# A nanobody against Lisr_2582 from Legionellales

The starting design was a 119-residue nanobody set against a strand and a helix of the UPF0235 protein Lisr_2582, from Legionellales. Its CDR1 and CDR2 lay along the strand and adjoining loops, while CDR3 and part of the framework covered the helix.

Target sequence: MSSQADNDWYKILTDGIELFLYIKPGSKKNEIIGLHAGKLKIKVNSPPQEGKANKVLIKFLSSKCNIPRSRFILRKGENSRIKTLFIHCEPRQIFSALKKDLLNL

Starting nanobody: EVQLVESGGGVVQPGGSLRLSCAASGSISSRYHTAWYRQAPGKQRELVALITRGGSTNSADSVKGRFTISRVNAKDTVYLQMNSLRPEDTALYYCYMFNARIGDFEEYWGQGTLVTVSS

Structure prediction before any mutation:
């Protein structure tokens, strides 16, 4: 049954999109790998120190979505695996870029 | 497959009102987010208004206070009430429904309905 209150891994706004992420550092490569507690789980190739993971994460998504890094704002979770990342973009730009990754999970 | 049919476009004078409708095939509107986009000639397509599957609404700053998106689930129809229309609102208006679930990504576009605001 569908739920009107489903917690999505994103929140769409008219000037951008918030992503709700769970970050796993210490990986061999950067990769979207599924959900963790309703958040988009992303492995990042960075040391386990959480501050270093933020730069790697933003660079990964910026390159994957072809959106300049200056459009990315880390709103919550600077020192946490659980992050809220806002992207100033037309929201479909994110979904189009991630469509293949989302379908293959 | 979902099909979306927009209606309600037309020609109106500045200051006028129109209500656009987006009818979806089947009982799916509460399972999808729905957005209205518009594209004027020579311009990029822009998001105008959005209603989430949970019923939360948002509108672009350029139309805030003038346009209202709503949904009637029993009719599988989403509406865009456009008030205080201006010439710059002239565009082809598209209905877009989507979900972005892991393993199940669906998106659907309507054919568009033309809104012309001219004196």
């Amino acid at each position: 049954m569908s739920s009107q209150a489903d917690n999505d891994w994103y929140k769409i706004l008219t000037d951008g999109i918030e992503l709700f992420l769970y970050i796993k550092p210490g990986s061999k490569k950067n990769e979207i790998i599924g959900l963790h507690a309703g958040k988009l789980k992303i492995k990042v190739n960075s040391p386990p120190q959480e501050g270093k993971a933020n730069k790697v994460l933003i660079k990964f998504l910026s390159s994957k979505c072809n959106i300049p890094r200056s459009r990315f704002i880390l709103r919550k979770g600077e020192n946490s695996r659980i992050k809220t990342l806002f992207i100033h973009c037309e929201p479909r730009q994110i979904f189009s870029a991630l469509k293949k990754d989302l379908l293959n999970l | 497959e979902v099909q979306l049919v927009e209606s309600g476009g037309g020609v109106v004078q500045p200051g006028g009102s129109l209500r656009l409708s987006c009818a979806a095939s089947g009982s799916i509107s509460s399972r999808y987010h729905t957005a209205w986009y518009r594209q004027a000639p020579g311009k990029q397509r822009e998001l105008v208004a959005l209603i989430t599957r949970g019923g939360s609404t948002n509108s672009a700053d350029s139309v805030k206070g003038r346009f209202t998106i709503s949904r009637v689930n029993a009719k599988d129809t989403v509406y865009l009430q456009m008030n205080s229309l201006r010439p710059e609102d002239t565009a082809l208006y598209y209905c877009y429904m989507f979900n972005a679930r892991i393993g199940d990504f669906e998106e659907y576009w309507g054919q568009g309905t033309l809104v012309t605001v001219s004196s």

Numbering is sequential along each chain rather than following an antibody scheme. The binder's His33 and Arg53 made polar contacts with target Asp8 and Tyr10, and its Leu50 and Phe98 rested on target Ile12. Binder Phe98, Ala100 and Phe105 gathered around Phe95 of the target helix, with Tyr37, Tyr96 and Trp109 against target Arg92.

All structures and outcomes here come from computational prediction and assessment of the interface, not from measurement.

## The face between strand and helix

The first trial paired F98L with I102N, both in CDR3, and scored below the starting design. Binder Phe98 had spanned target Ile12 and Phe95, whereas leucine reached only Phe95. Binder Ile102 had packed against target Leu35 and Leu105, but the polar asparagine only grazed its neighbours, and the backbone hydrogen bond from binder Gly103 to target Leu102 disappeared. Either loss of nonpolar contact could have been responsible.

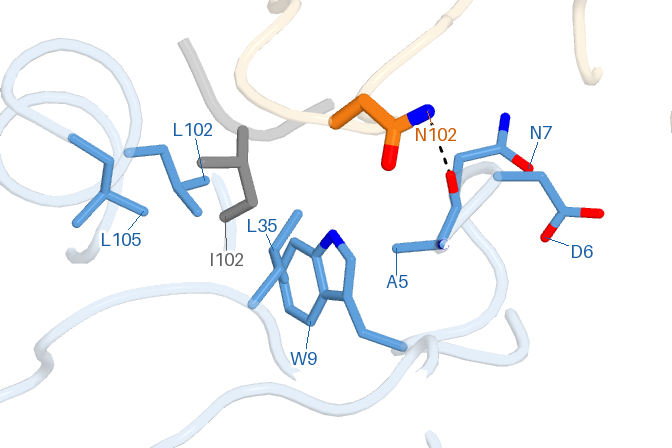
I102N near target Asp6, Asn7, Leu35 and Leu105, with the old side chain gray, the new one orange and target residues blue. Each close-up shows one of several predicted models, with close polar atoms joined by dashes; the discussion ignores those that don't recur across predictions.

L50V in CDR2 with A100W in CDR3 was predicted to boost binding, and this design became the current lead. Valine kept the contact with target Ile12. Tryptophan retained alanine's packing on target Tyr10 and Phe95 and extended it to Ile12, Pro91 and Arg92. Better filling of this largely hydrophobic surface was a plausible explanation, though the two substitutions were not separated.

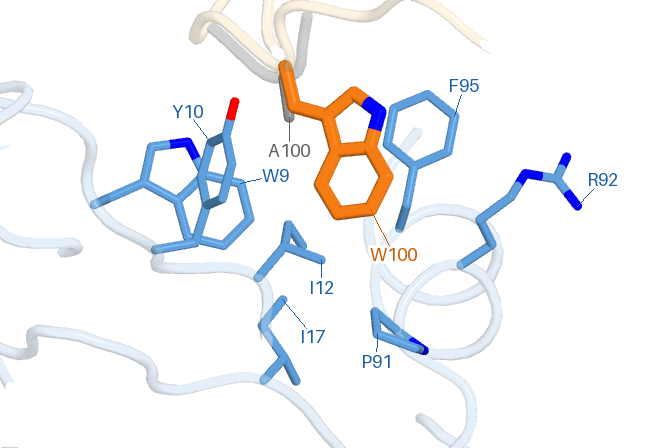
A100W among target Trp9, Tyr10, Ile12, Pro91, Arg92 and Phe95.

Combining H33L with the reversion W100A came out far behind the current lead in the prediction. In CDR1, leucine touched target Ile12 but could not replace histidine's hydrogen bonds to Asp8 and Tyr10. Alanine at binder position 100 packed only against target Phe95. The design had given up polar anchoring and buried surface together, which probably explained the size of the drop.

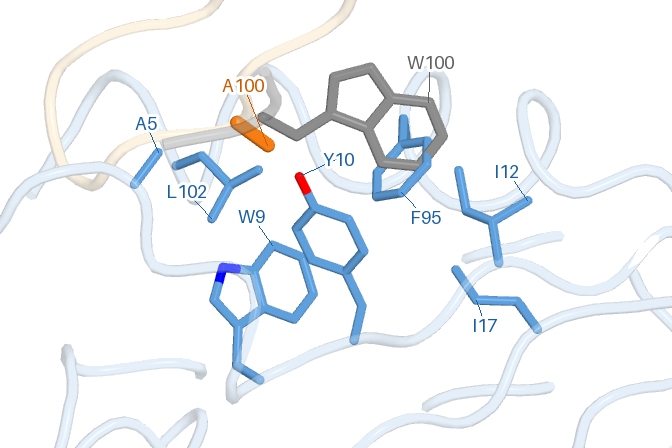
W100A beside target Trp9, Tyr10, Ile12 and Phe95.

## The acidic loop and target Arg92

R53K with F98Y scored below the current lead. In CDR2, lysine preserved the salt bridge to target Asp8 but lost arginine's hydrogen bond to the Asp6 backbone. Tyrosine at binder position 98 kept target Ile12 and added Tyr10. Its hydroxyl may have been awkward in nonpolar surroundings, but the contacts offered no clear explanation.

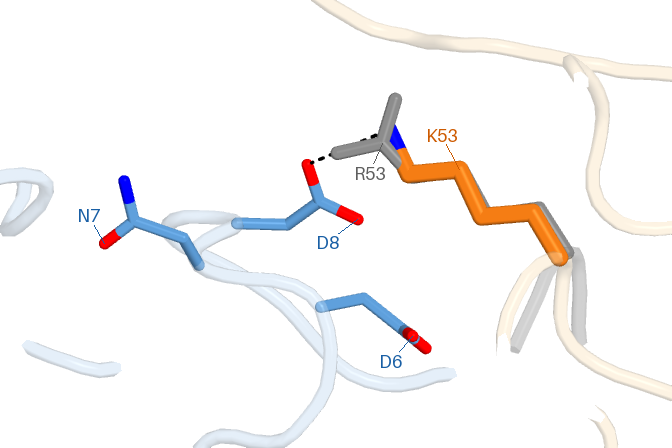
R53K beside target Asp6, Asn7 and Asp8.

T52D and R53G together left predicted binding about unchanged, and were not kept. Binder Thr52 had hydrogen-bonded to target Asp6, and Arg53 had engaged both Asp6 and Asp8; neither replacement made a lasting contact. Even the salt bridge thus seemed dispensable, perhaps because exposed charges are nearly as well satisfied by water.

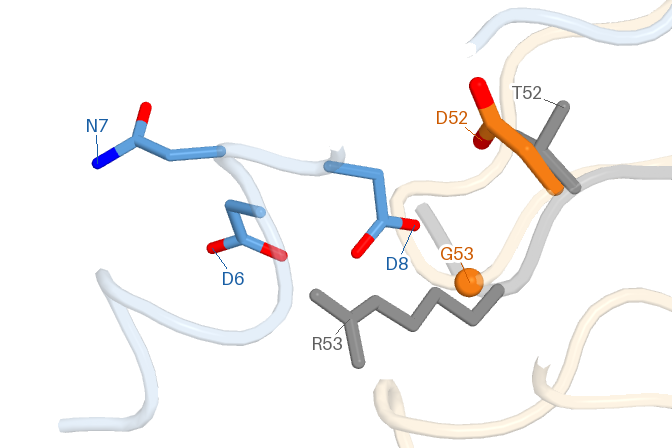
T52D and R53G near target Asp6, Asn7 and Asp8.

The pair T52V and Y96H was predicted to diminish binding. Valine gave up the hydrogen bond to target Asp6, a loss tolerated in the previous trial. Histidine at the base of CDR3 still lay against target Arg92 but lacked tyrosine's hydrogen bond, and binder Arg45 now sat close to that same positive charge. A poorer environment for Arg92 seemed the likelier cause.

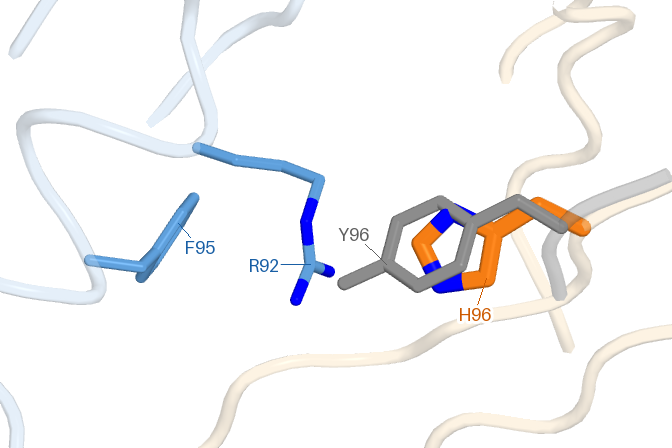
Y96H next to target Arg92 and Phe95.

G54R alone scored level with the current lead and was not carried forward. The new CDR2 arginine formed a salt bridge with target Asp8 in place of glycine's backbone hydrogen bond to Asp6. Elsewhere, binder Tyr96 and Glu107 lost polar contacts with target Arg92. Extra charge pairing at the acidic loop brought no net benefit.

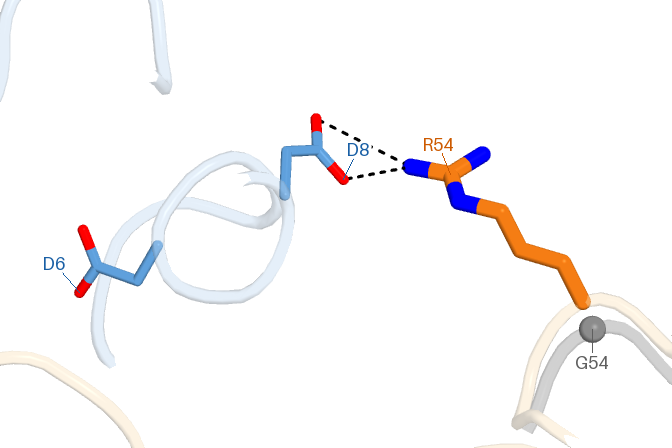
G54R near target Asp6 and Asp8.

## The helix and the neighbouring strand

W100L with D104L came out ahead in the prediction and became the current lead. At binder position 100, leucine gave up target Ile12, Pro91 and Arg92 but packed among Trp9, Tyr10, Phe95 and Leu102, keeping the backbone hydrogen bond to Tyr10. Binder Phe98 also regained target Phe95. Position 104 only brushed target Leu103 before and after. A snugger fit at 100 may have helped, as may removing a charge beside the hydrophobic patch.

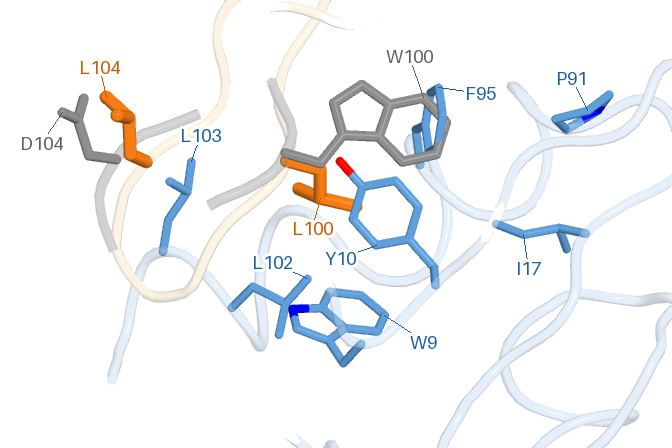
W100L and D104L with target Trp9, Tyr10, Phe95, Leu102 and Leu103.

The single substitution F105G was predicted to weaken binding. This CDR3 phenylalanine had covered target Phe95 and Lys99, while glycine made only a glancing contact with Leu103. A salt bridge from binder Glu107 to target Lys99 appeared but did not compensate. The ring's cover of the helix was probably what mattered, although glycine may also have loosened the loop.

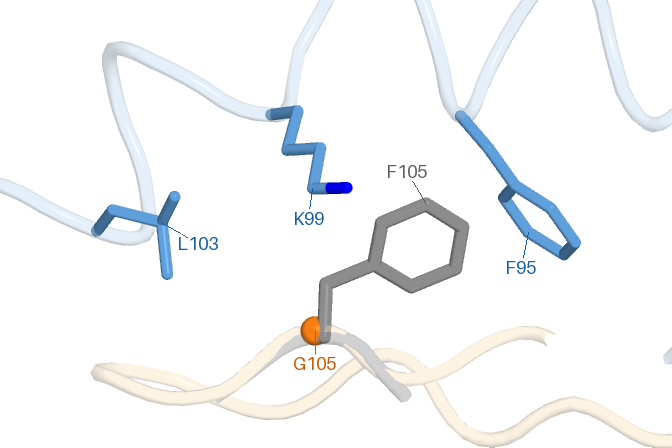
F105G beside target Phe95, Lys99 and Leu103.

V50I, also tried alone, scored below the current lead. Both side chains packed on target Ile12, so the contacts did not explain the difference. Isoleucine's extra carbon may have crowded a tight site.

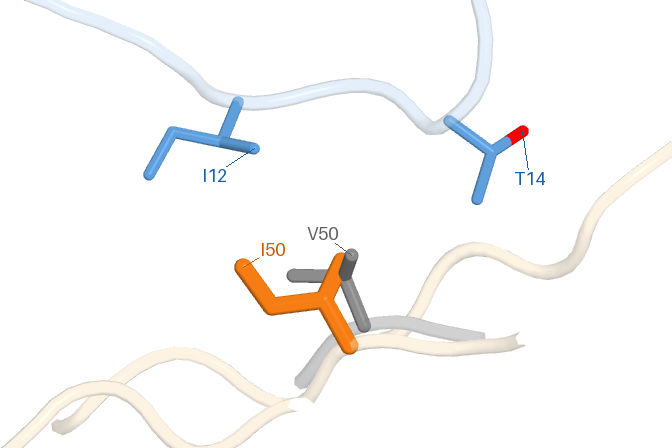
V50I next to target Ile12 and Thr14.

With L100P and L104R, the design fell behind in the prediction. Proline kept target Tyr10 and Phe95 but lost Trp9 and Leu102. The backbone hydrogen bond to Tyr10 also went, consistent with proline's lack of an amide hydrogen, as did the bond from binder His33 to target Asp8. Arginine at 104 remained peripheral, so the visible damage centred on the proline.

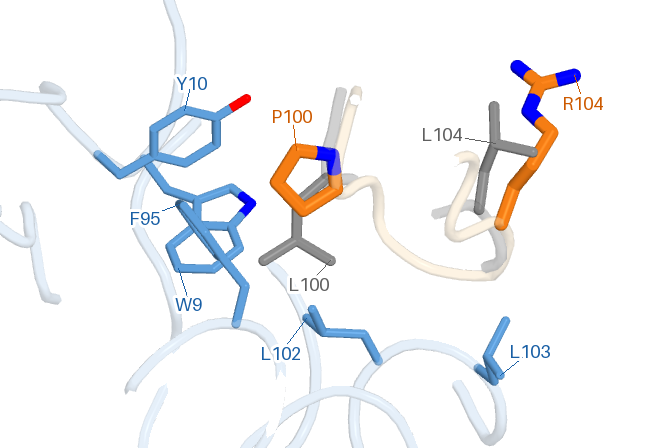
L100P and L104R with target Trp9, Tyr10, Phe95, Leu102 and Leu103.

## The Thr14 edge and the central patch

N58D in CDR2 was predicted to boost binding and was carried into the current lead. Like asparagine, aspartate packed on target Leu13 and Thr14 and hydrogen-bonded to the Thr14 side chain and backbone. Binder Val50 gained a contact with target Leu13. The new carboxylate may have accepted stronger hydrogen bonds, but it also lay near the like charge of target Asp15, and the contacts did not fully account for the gain.

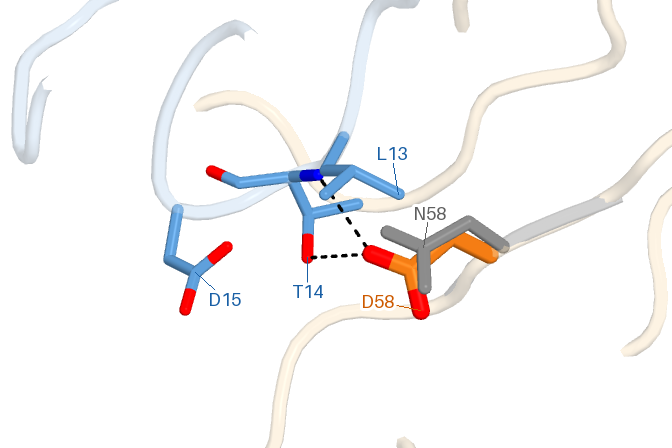
N58D beside target Leu13, Thr14 and Asp15.

V50I returned alongside L100Y, and the pair scored far below the current lead. Isoleucine lost valine's contact with target Leu13. Tyrosine kept the backbone hydrogen bond but missed target Trp9 and Leu102, and binder Phe98 came off target Phe95. Since V50I alone had cost less in an earlier lead, tyrosine probably added to the penalty. Tryptophan had been accommodated here, so shape or the hydroxyl was a likelier problem than bulk.

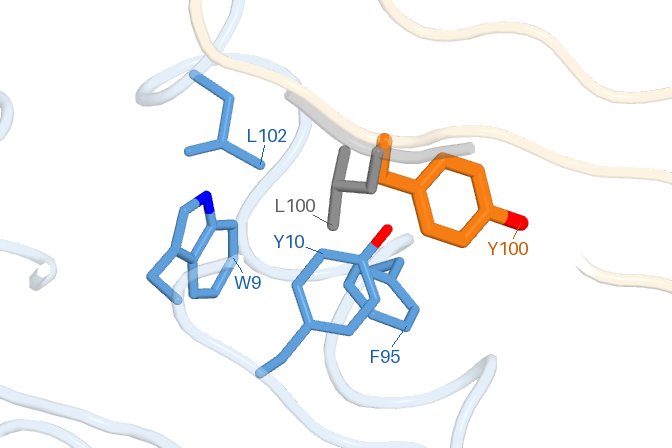
L100Y among target Trp9, Tyr10, Phe95 and Leu102.

Y96W with R101F came out behind in the prediction. Tryptophan kept target Arg92 and reached Phe95, but binder Phe105 lost its own contact with that ring, suggesting competition for the same surface. Binder Arg101 had only skimmed target Trp9 and Leu102, and the phenylalanine replacing it found no steady partner.

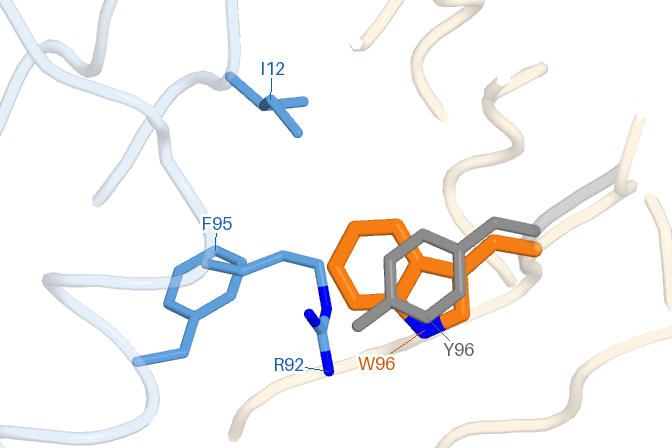
Y96W near target Ile12, Arg92 and Phe95.

S59K and L100P together were predicted to diminish binding. In CDR2, position 59 went from a faint contact with target Thr14 to a backbone hydrogen bond. Proline again lost target Trp9, Leu102 and the hydrogen bond to Tyr10, while binder His33 again released target Asp8. The same pattern with a different partner substitution strengthened the case against proline.

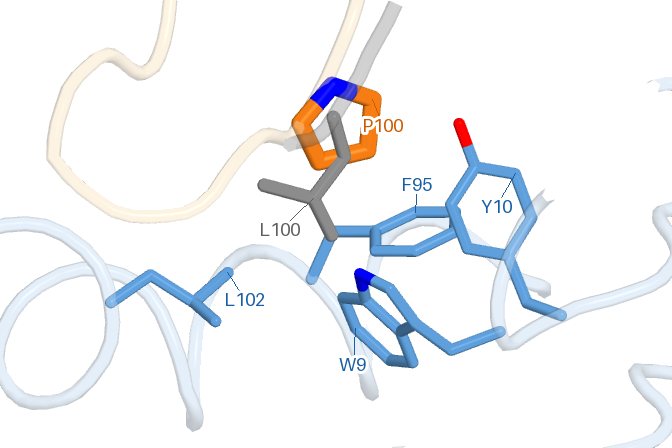
L100P beside target Trp9, Tyr10, Phe95 and Leu102.

## The charged rim and the helix surface

R53M with Y96L scored below the current lead. Methionine traded the salt bridge to target Asp8 for packing on Asn7, and binder His33 lost its hydrogen bond to Asp8 too. Leucine, like tyrosine, lay against target Arg92. Because Arg53 had earlier been removed without net cost, the missing aromatic ring at 96 or the disturbance of His33 seemed the likelier explanation.

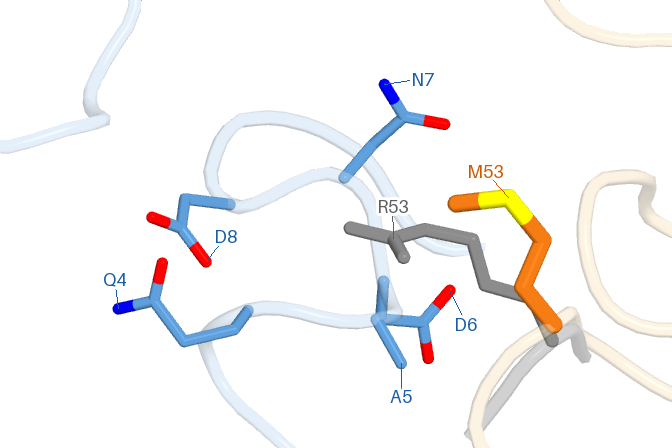
R53M near target Asp6, Asn7 and Asp8.

F98K with L104V landed far behind in the prediction. Lysine touched target Phe95 but lost Ile12, and brought a charge into the hydrophobic centre with no salt bridge to offset it. Valine, like leucine before it, scarcely met target Leu103. The cost of stripping water from the lysine was the probable cause, though it was not tested alone.

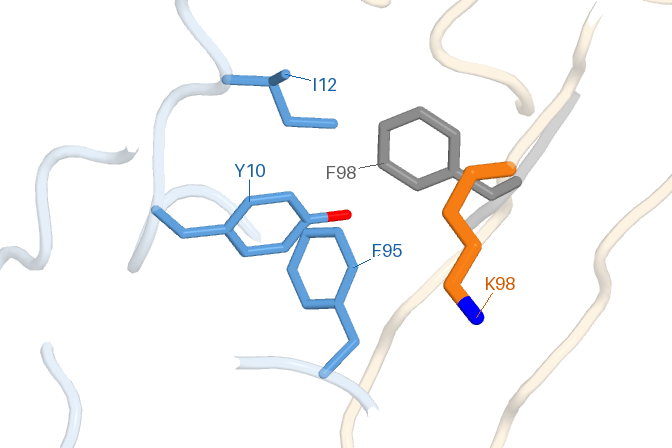
F98K among target Tyr10, Ile12 and Phe95.

I102L with F105E was predicted to reduce binding. Leucine at binder position 102 kept target Leu35 and Leu105 and added Gly34 and Leu102. Glutamate formed a salt bridge with target Lys99 but left Phe95, which phenylalanine had covered. As with F105G, charge pairing at Lys99 appeared a poor replacement for the ring.

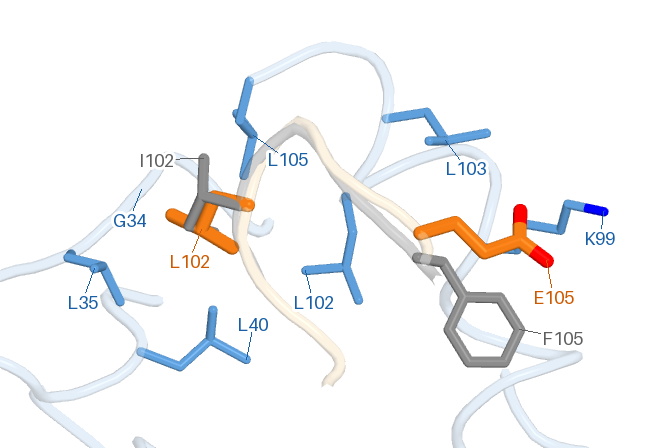
I102L and F105E with target Gly34, Leu35, Lys99, Leu102 and Leu105.

## What this target wants from a binder

The best design was the lead established by N58D. It differed from the start by L50V, N58D, A100L and D104L, and scored far above it, with a confidently predicted interface.

Final nanobody: EVQLVESGGGVVQPGGSLRLSCAASGSISSRYHTAWYRQAPGKQRELVAVITRGGSTDSADSVKGRFTISRVNAKDTVYLQMNSLRPEDTALYYCYMFNLRIGLFEEYWGQGTLVTVSS

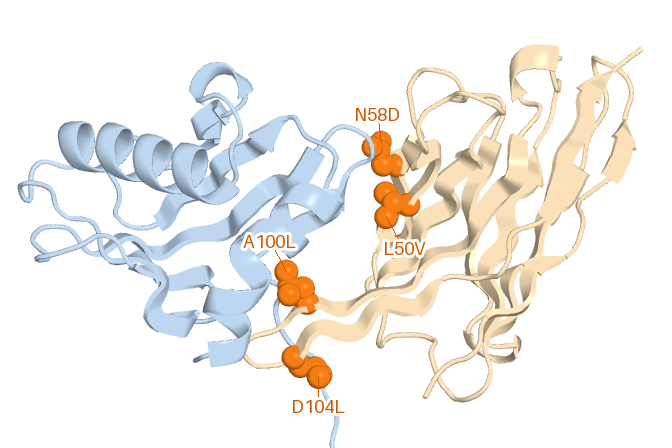
The final complex, with the target pale blue, the binder pale orange and the side chains that differ from the start as orange spheres.

Above all, the predictions favored well-fitted hydrophobic cover of the target's Trp9, Tyr10, Ile12, Phe95 and Leu102. On the binder, that meant phenylalanines at 98 and 105, leucine at 100 with its backbone free to hydrogen-bond to target Tyr10, and a compact valine at 50. An aliphatic side chain at 102 suited target Leu35 and Leu105. Leucine at 104 was retained, but its own contribution remained unclear.

Around that centre, the predictions favored aspartate at binder position 58 against target Thr14. They also supported keeping His33 against target Asp8 and Tyr10, and Tyr96 against target Arg92, though those two were only changed in pairs.

The choices to avoid, on the same computed evidence, were isoleucine at binder position 50 and loss of the ring at 105. With less certainty, so were proline or tyrosine at 100 and replacements for Phe98, especially a charged one. Added salt bridges to target Asp8 or Lys99 brought no net gain, and the predictions favored preserving the central packing over pursuing them.